Point mutations in a minibinder designed against FliW

The target was the flagellar assembly factor FliW from Bacillota.

Target sequence: MQVKTARFGVLDVDRERLLTFPQGMVGFPHLQRYFFVPVPENNLFVWLQALDDSEIAFLMVDPFIFFPDYDVHLSEADCEFLQLGHPDEATLLTVVTIPPDGVRGMTANLLAPVVINVRKALGRQVILDGSGYRTKHPLFRGVPEPARRCACR

Starting binder sequence: MSLEDFREELREAIRSKNGERIVYLLEKYAERFGDEALEVFVEVFKEFVSDEKAEKLLKYAMKYIKNGDEKFLMLMVANINDAFREVPQ

Predicted structure:
């Protein structure tokens, strides 16, 4: 199928590669169908493009590249929602935000990872309440400044 | 300040897994030594990662340094951090 996108022009998208986010992404509950758009010559970043809105796409990264100690525990409910046999079947990505002042200020949202069952074509943005993670962890340094909570609390 | 200083400072930054310092050193030494700094950059990374990964880092570093394109800074930073997974403590 051909899909118009504001960022990538017209793309030919295989129906088998469509992902369903039954609850949408945070802030976009009405956009439930997505597909990946690769970043040319790079396999560490990927775009998650909304099928039904040409203007909406999320830049994503494997957070473990920058935060090897990132700790995501999927609840039993999350696994059931995503139809995961066990957590190792999930693909885990985080949304990257690039601020107006440039790439040096880029951050990852470690509070709300995007969890995808690729085999079932299901995704969910999971909010890690009580984890101490934040929505803006600096990627340029590898040490999350906004996510650093004082453990003494 | 010499290319041998760059080589040793870069090794230390890689061993400490300090991506911000690696980029700082690249910018500092490339400003003064041009393409010779890029040659040192790839040579030092080859001590830690596969030739293929080091050459990809060189490609992004060259495009960032020569063109100023922020996309290649983003790609370079991600690939530096990916390389750290092969670096011993």
């Amino acid at each position: 199928m051909q899909v118009k996108t504001a960022r990538f022009g017209v793309l030919d998208v295989d129906r088998e590669r469509l992902l369903t986010f039954p609850q949408g992404m945070v802030g976009f509950p009405h956009l439930q169908r997505y597909f990946f758009v690769p970043v040319p010559e790079n396999n560490l970043f990927v775009w998650l493009q909304a099928l039904d809105d040409s203007e909406i796409a999320f830049l994503m990264v494997d957070p473990f590249i920058f935060f090897p100690d990132y700790d995501v525990h999927l609840s039993e409910a999350d696994c059931e929602f995503l139809q995961l046999g066990h957590p190792d079947e999930a693909t885990l990505l985080t949304v990257v935000t690039i601020p107006p002042d440039g790439v040096r200020g880029m951050t990852a949202n470690l509070l709300a990872p995007v969890v995808i069952n690729v085999r079932k074509a299901l995704g969910r943005q999971v909010i890690l309440d009580g984890s101490g993670y934040r929505t803006k962890h600096p990627l340029f340094r590898g040490v999350p400044e906004p996510a650093r909570r004082c453990a003494c609390r | 300040m010499s290319l041998e200083d760059f080589r040793e400072e870069l090794r230390e930054a890689i061993r400490s897994k300090n991506g911000e310092r690696i980029v700082y050193l690249l910018e500092k030494y490339a400003e003064r030594f041009g393409d010779e700094a890029l040659e040192v950059f790839v040579e030092v990374f080859k001590e830690f990662v596969s030739d293929e990964k080091a050459e990809k880092l060189l490609k992004y570093a060259m495009k960032y340094i020569k063109n100023g394109d922020e996309k290649f800074l983003m790609l370079m930073v991600a690939n530096i951090n990916d390389a750290f997974r092969e670096v011993p403590q």

All structures and binding outcomes described here came from computation, not from laboratory measurement.

(1) The first candidate introduced L73Q into the starting design, which served as the reference, meaning the best design so far. Binder L73, in helix 5, rested against target V103 and R104. The mutation was predicted to destabilize the complex severely and was not kept. The binder could no longer be placed reliably on the target, possibly because a polar amide is a poor partner for valine and the hydrocarbon stem of arginine.

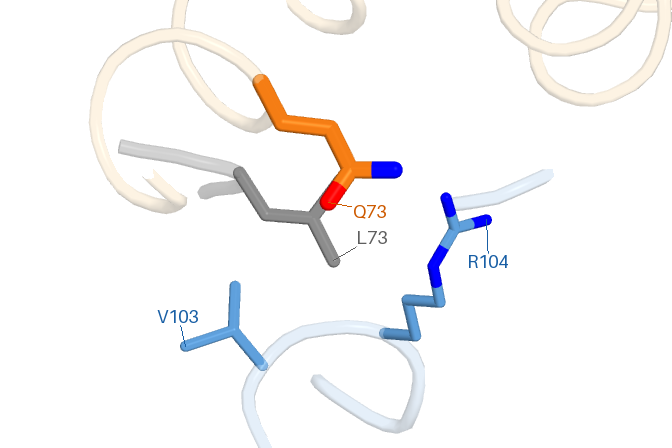
L73Q beside target V103 and R104, with the old side chain in gray, the new one in orange and target residues in blue. Only one of the repeated predictions is pictured each time, with dashes for its possible hydrogen bonds; the text follows the consensus of the predictions, so the two can differ.

(2) V23L lengthened a helix 2 side chain that touched target F140. A large destabilization was predicted, and the reference stood. No dependable binding arrangement emerged. Since both residues are hydrophobic, the likelier difficulty was the size or shape of leucine.

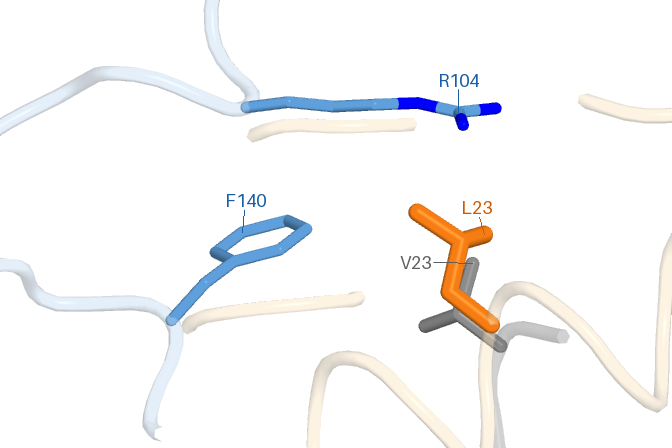
V23L shown with target R104 and F140.

(3) M74Y replaced a helix 5 methionine nestled among target F45, V103 and M106. This mutation was predicted to destabilize the complex strongly, so methionine stayed. The candidate's position on the target was uncertain. A flexible methionine can bend to fit between hydrophobic neighbors, whereas the broad, rigid tyrosine ring may have found no room.

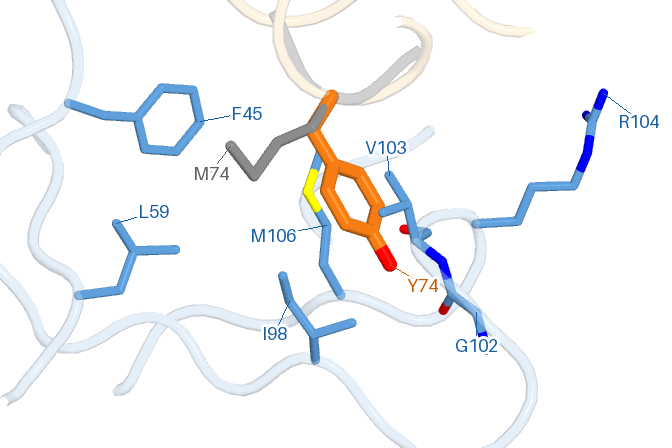
M74Y laid onto the reference's pose, with surrounding target residues including F45, V103 and M106.

(4) V77Y put an aromatic ring one turn further along helix 5, where valine contacted target M106 and F140. The mutation was predicted to stabilize the complex, and this candidate became the reference. Y77 lay against target F66, L139 and F140 and hydrogen-bonded to the L139 backbone. Elsewhere, binder R85 gained a salt bridge to target D62, binder L73 reached target F140, and binder E20 hydrogen-bonded to the target R141 backbone. Binder V23, Y60 and A78 lost their links to target F140, N42 and L44, respectively. Tyrosine's reach, pairing aromatic packing with a polar anchor, probably outweighed those losses.

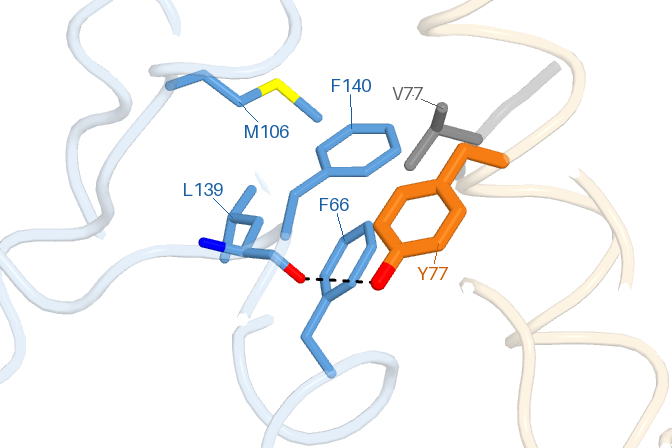
V77Y among target F66, M106, L139 and F140.

(5) R85N changed the helix 5 arginine that now formed a salt bridge with target D62. The prediction was a much less stable complex, and arginine was retained. The model gave no trustworthy placement for this candidate. Asparagine is short and neutral, so it presumably lacked both the reach and the charge to engage the aspartate.

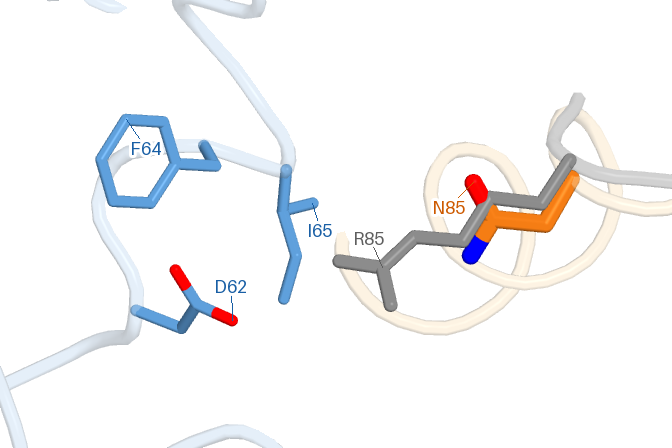
R85N laid onto the reference's pose, with target D62, F64 and I65.

(6) D82Y exchanged a helix 5 aspartate that lay against target L44. It was predicted to stabilize the complex and joined V77Y in the reference. Y82 kept the contact with target L44 and extended to I65. An aromatic ring likely suited these aliphatic side chains better than a carboxylate, which is costly to withdraw from water.

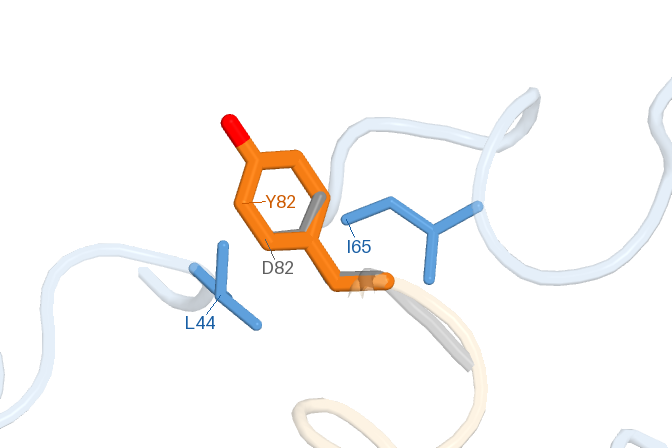
D82Y next to target L44 and I65.

(7) E27W substituted tryptophan for the helix 2 glutamate that was salt-bridged to target R104. The complex was predicted to be greatly destabilized, and the candidate was set aside. Its binding mode could not be established. Although tryptophan can stack against arginine, its bulk seemed a poor exchange here for a complementary charge.

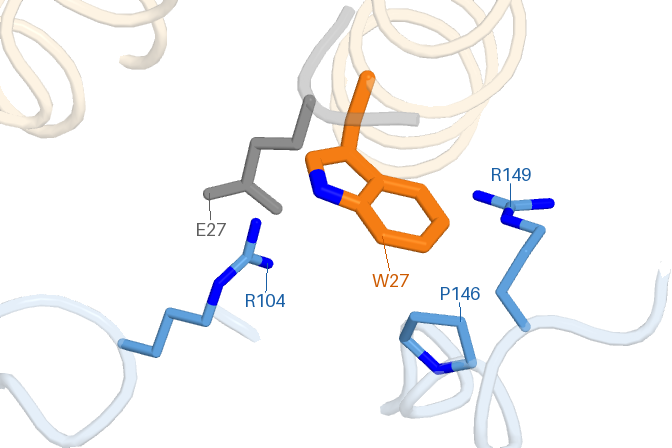
E27W shown with target R104, P146 and R149.

(8) A78M enlarged a helix 5 alanine that sat against target F45 and F66. The mutation was predicted to destabilize the complex sharply, leaving the reference unchanged. M78 touched the same residues and added target L44, while binder N79 lost its own contact with L44. The longer chain may have crowded a closely fitting spot, so that touching more of the target did not mean a better fit.

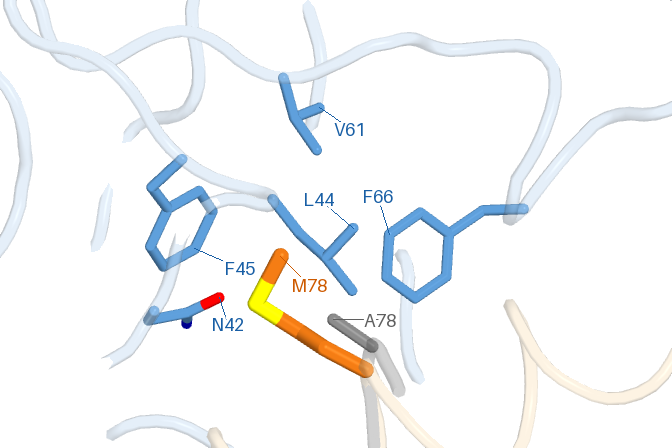
A78M with target N42, L44, F45, V61 and F66.

(9) E20F altered a helix 2 glutamate that leaned on target F140 and hydrogen-bonded to the R141 backbone. A major loss of stability was predicted, and glutamate was kept. No convincing bound structure was obtained. Phenylalanine has no side-chain group to accept a conventional hydrogen bond, which may have mattered more than any ring packing it offered.

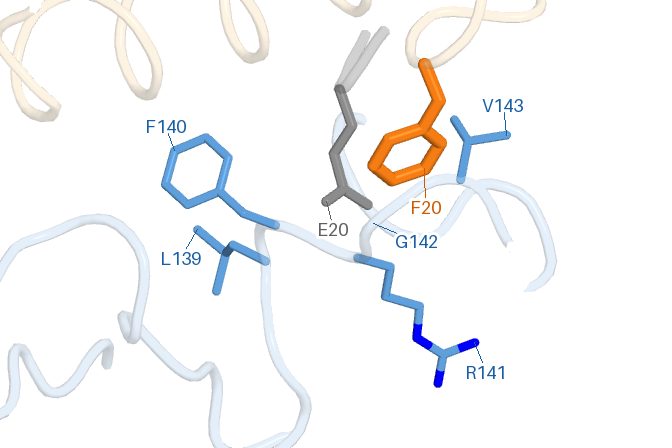
E20F beside the target segment from L139 to V143.

(10) E12H lay in helix 1, where the glutamate had no persistent contact with the target. Predicted stability was essentially unchanged, and the mutation was not adopted. H12 likewise made no lasting contact, consistent with a position outside the interface.

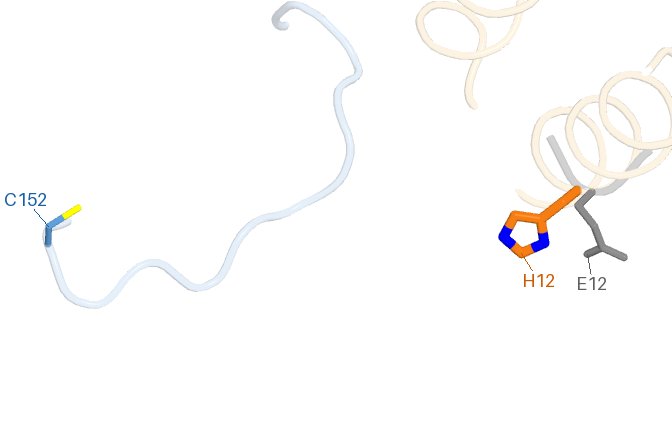
E12H shown with target C152.

(11) L73I swapped leucine for its isomer at a helix 5 position that now contacted target V103, R104 and F140. It was predicted to destabilize the complex heavily and was dropped. I73 retained only target R104, although binder A78 regained target L44. Isoleucine branches closer to the backbone and apparently could not fill the same space, suggesting that hydrophobicity alone was insufficient here.

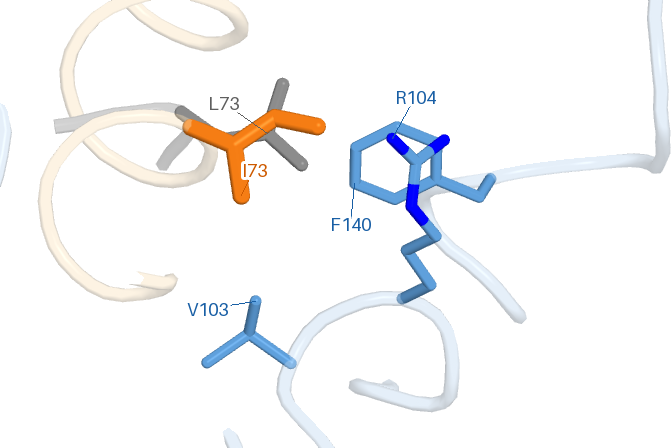
L73I with target V103, R104 and F140.

(12) L75F replaced a helix 5 leucine that abutted target N42 and F45. The mutation was predicted to stabilize the complex substantially and was carried into the reference with V77Y and D82Y. F75 preserved those contacts and reached target V39. In addition, binder E20 met target G142, binder F72 met target E41, and binder N79 hydrogen-bonded to target N42. The larger ring probably filled the space along this target loop more completely and helped seat its neighbors.

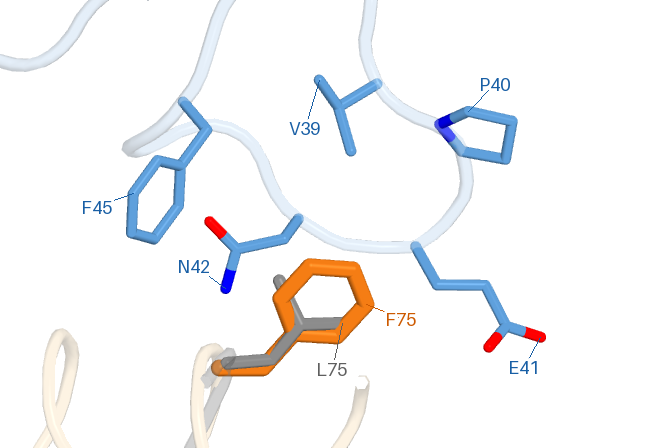
L75F against target V39, P40, E41, N42 and F45.

(13) N81M placed methionine at a helix 5 position where asparagine touched target I65 and F66. The mutation was predicted neither to stabilize nor to destabilize the complex appreciably, so the reference kept asparagine. M81 contacted target F66 but not I65. Greater hydrophobicity may have been offset by a less complete fit.

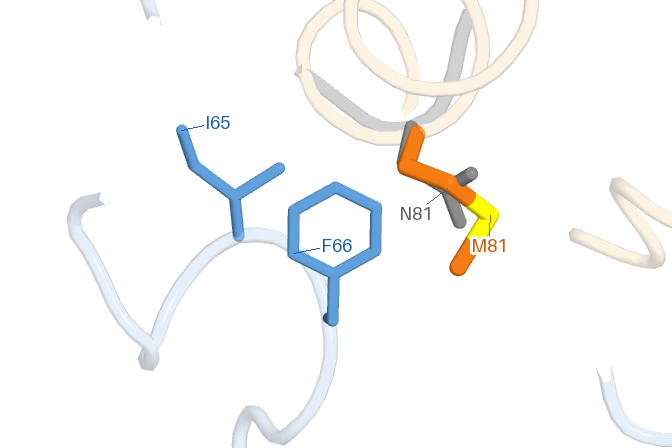
N81M next to target I65 and F66.

(14) L73A shortened the helix 5 leucine lying against target V103, R104 and F140. The complex was predicted to be far less stable, and leucine remained. A73 only grazed target V103 and F140. Binder E70 also lost its packing and backbone hydrogen bond with target V103, and binder E20 parted from target G142. Together with the glutamine and isoleucine results, this suggested that the site depended on leucine's length, shape and nonpolar character.

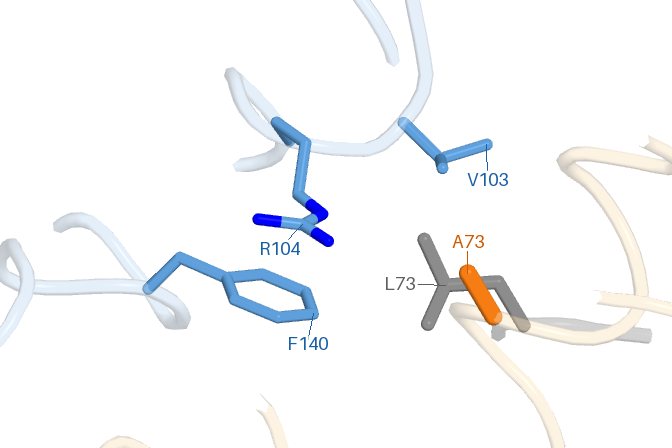
L73A shown with target V103, R104 and F140.

(15) F75H exchanged one aromatic ring for another in helix 5, where phenylalanine contacted target V39, N42 and F45. Pronounced destabilization was predicted, and the reference held. H75 touched and hydrogen-bonded to target N42 but lost V39 and F45. Binder Y60 gave up its hydrogen bond to target N42, and binder E20 its contact with target G142. The new polar bond apparently could not replace the nonpolar packing that leucine had supplied in part and phenylalanine more fully.

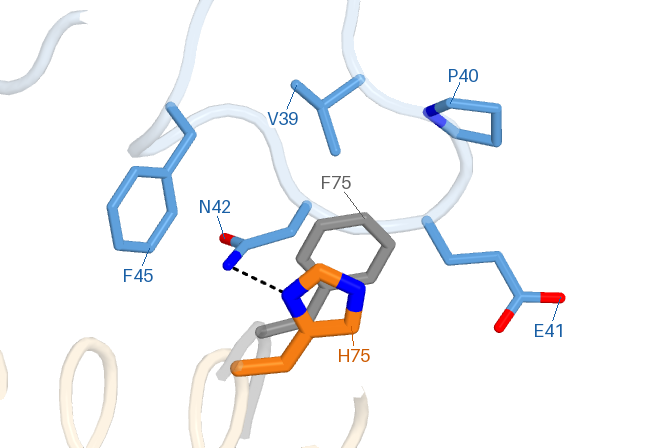
F75H with target V39, P40, E41, N42 and F45.

(16) E20Q converted a helix 2 glutamate to its amide. E20 lay along target F140, R141 and G142 and hydrogen-bonded to the R141 and G142 backbone. Predicted stability stayed about level, and the reference was retained. Q20 preserved the hydrogen bonds and the packing, except that against target G142. Set beside E20F, this implied that hydrogen bonding from a side chain of this size mattered more than negative charge.

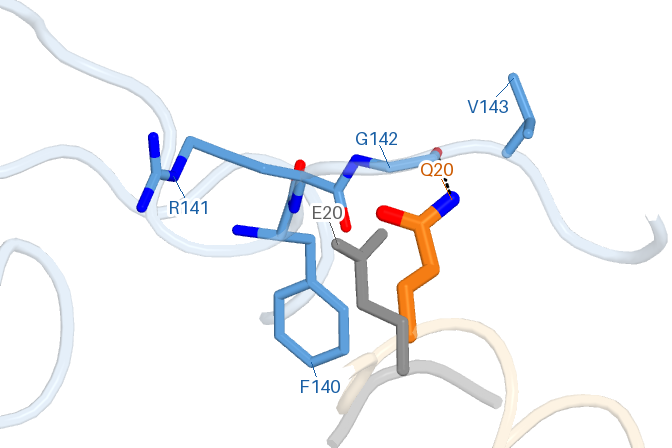
E20Q beside target F140, R141, G142 and V143.

The best design overall was candidate 12, which carried L75F, V77Y and D82Y and was predicted to form a far more stable complex than the starting design, with a confidently modelled interface.

Final binder sequence: MSLEDFREELREAIRSKNGERIVYLLEKYAERFGDEALEVFVEVFKEFVSDEKAEKLLKYAMKYIKNGDEKFLMFMYANINYAFREVPQ

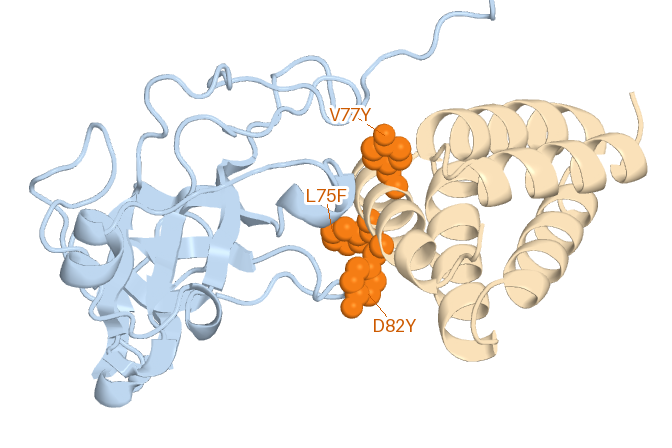
The whole final complex, with the target in pale blue, the binder in pale orange and side chains that differ from the start as orange spheres.

Against FliW, the predictions favored an interface carried mainly by binder helix 5, with aromatic side chains at selected positions. These were phenylalanine at 75 against target V39, N42 and F45; tyrosine at 77 against target F66, L139 and F140, with a hydrogen bond to the L139 backbone; and tyrosine at 82 against target L44 and I65. Nearby positions appeared to need an exact fit: leucine at 73 against target V103, R104 and F140, flexible methionine at 74 among target F45, V103 and M106, and small alanine at 78 against target F45 and F66.

Around this core, the predictions favored complementary charges, with binder E27 facing target R104 and binder R85 facing target D62, and a hydrogen-bonding glutamate or glutamine at binder position 20 beside the target R141 and G142 backbone. The binder tolerated histidine at 12 and methionine at 81 without predicted benefit. The predictions disfavored the bulkier residues tried at binder positions 23, 74 and 78, a shorter, differently branched or polar residue at 73, a polar ring at 75, an aromatic replacement at 20 or 27, and a short neutral residue at 85.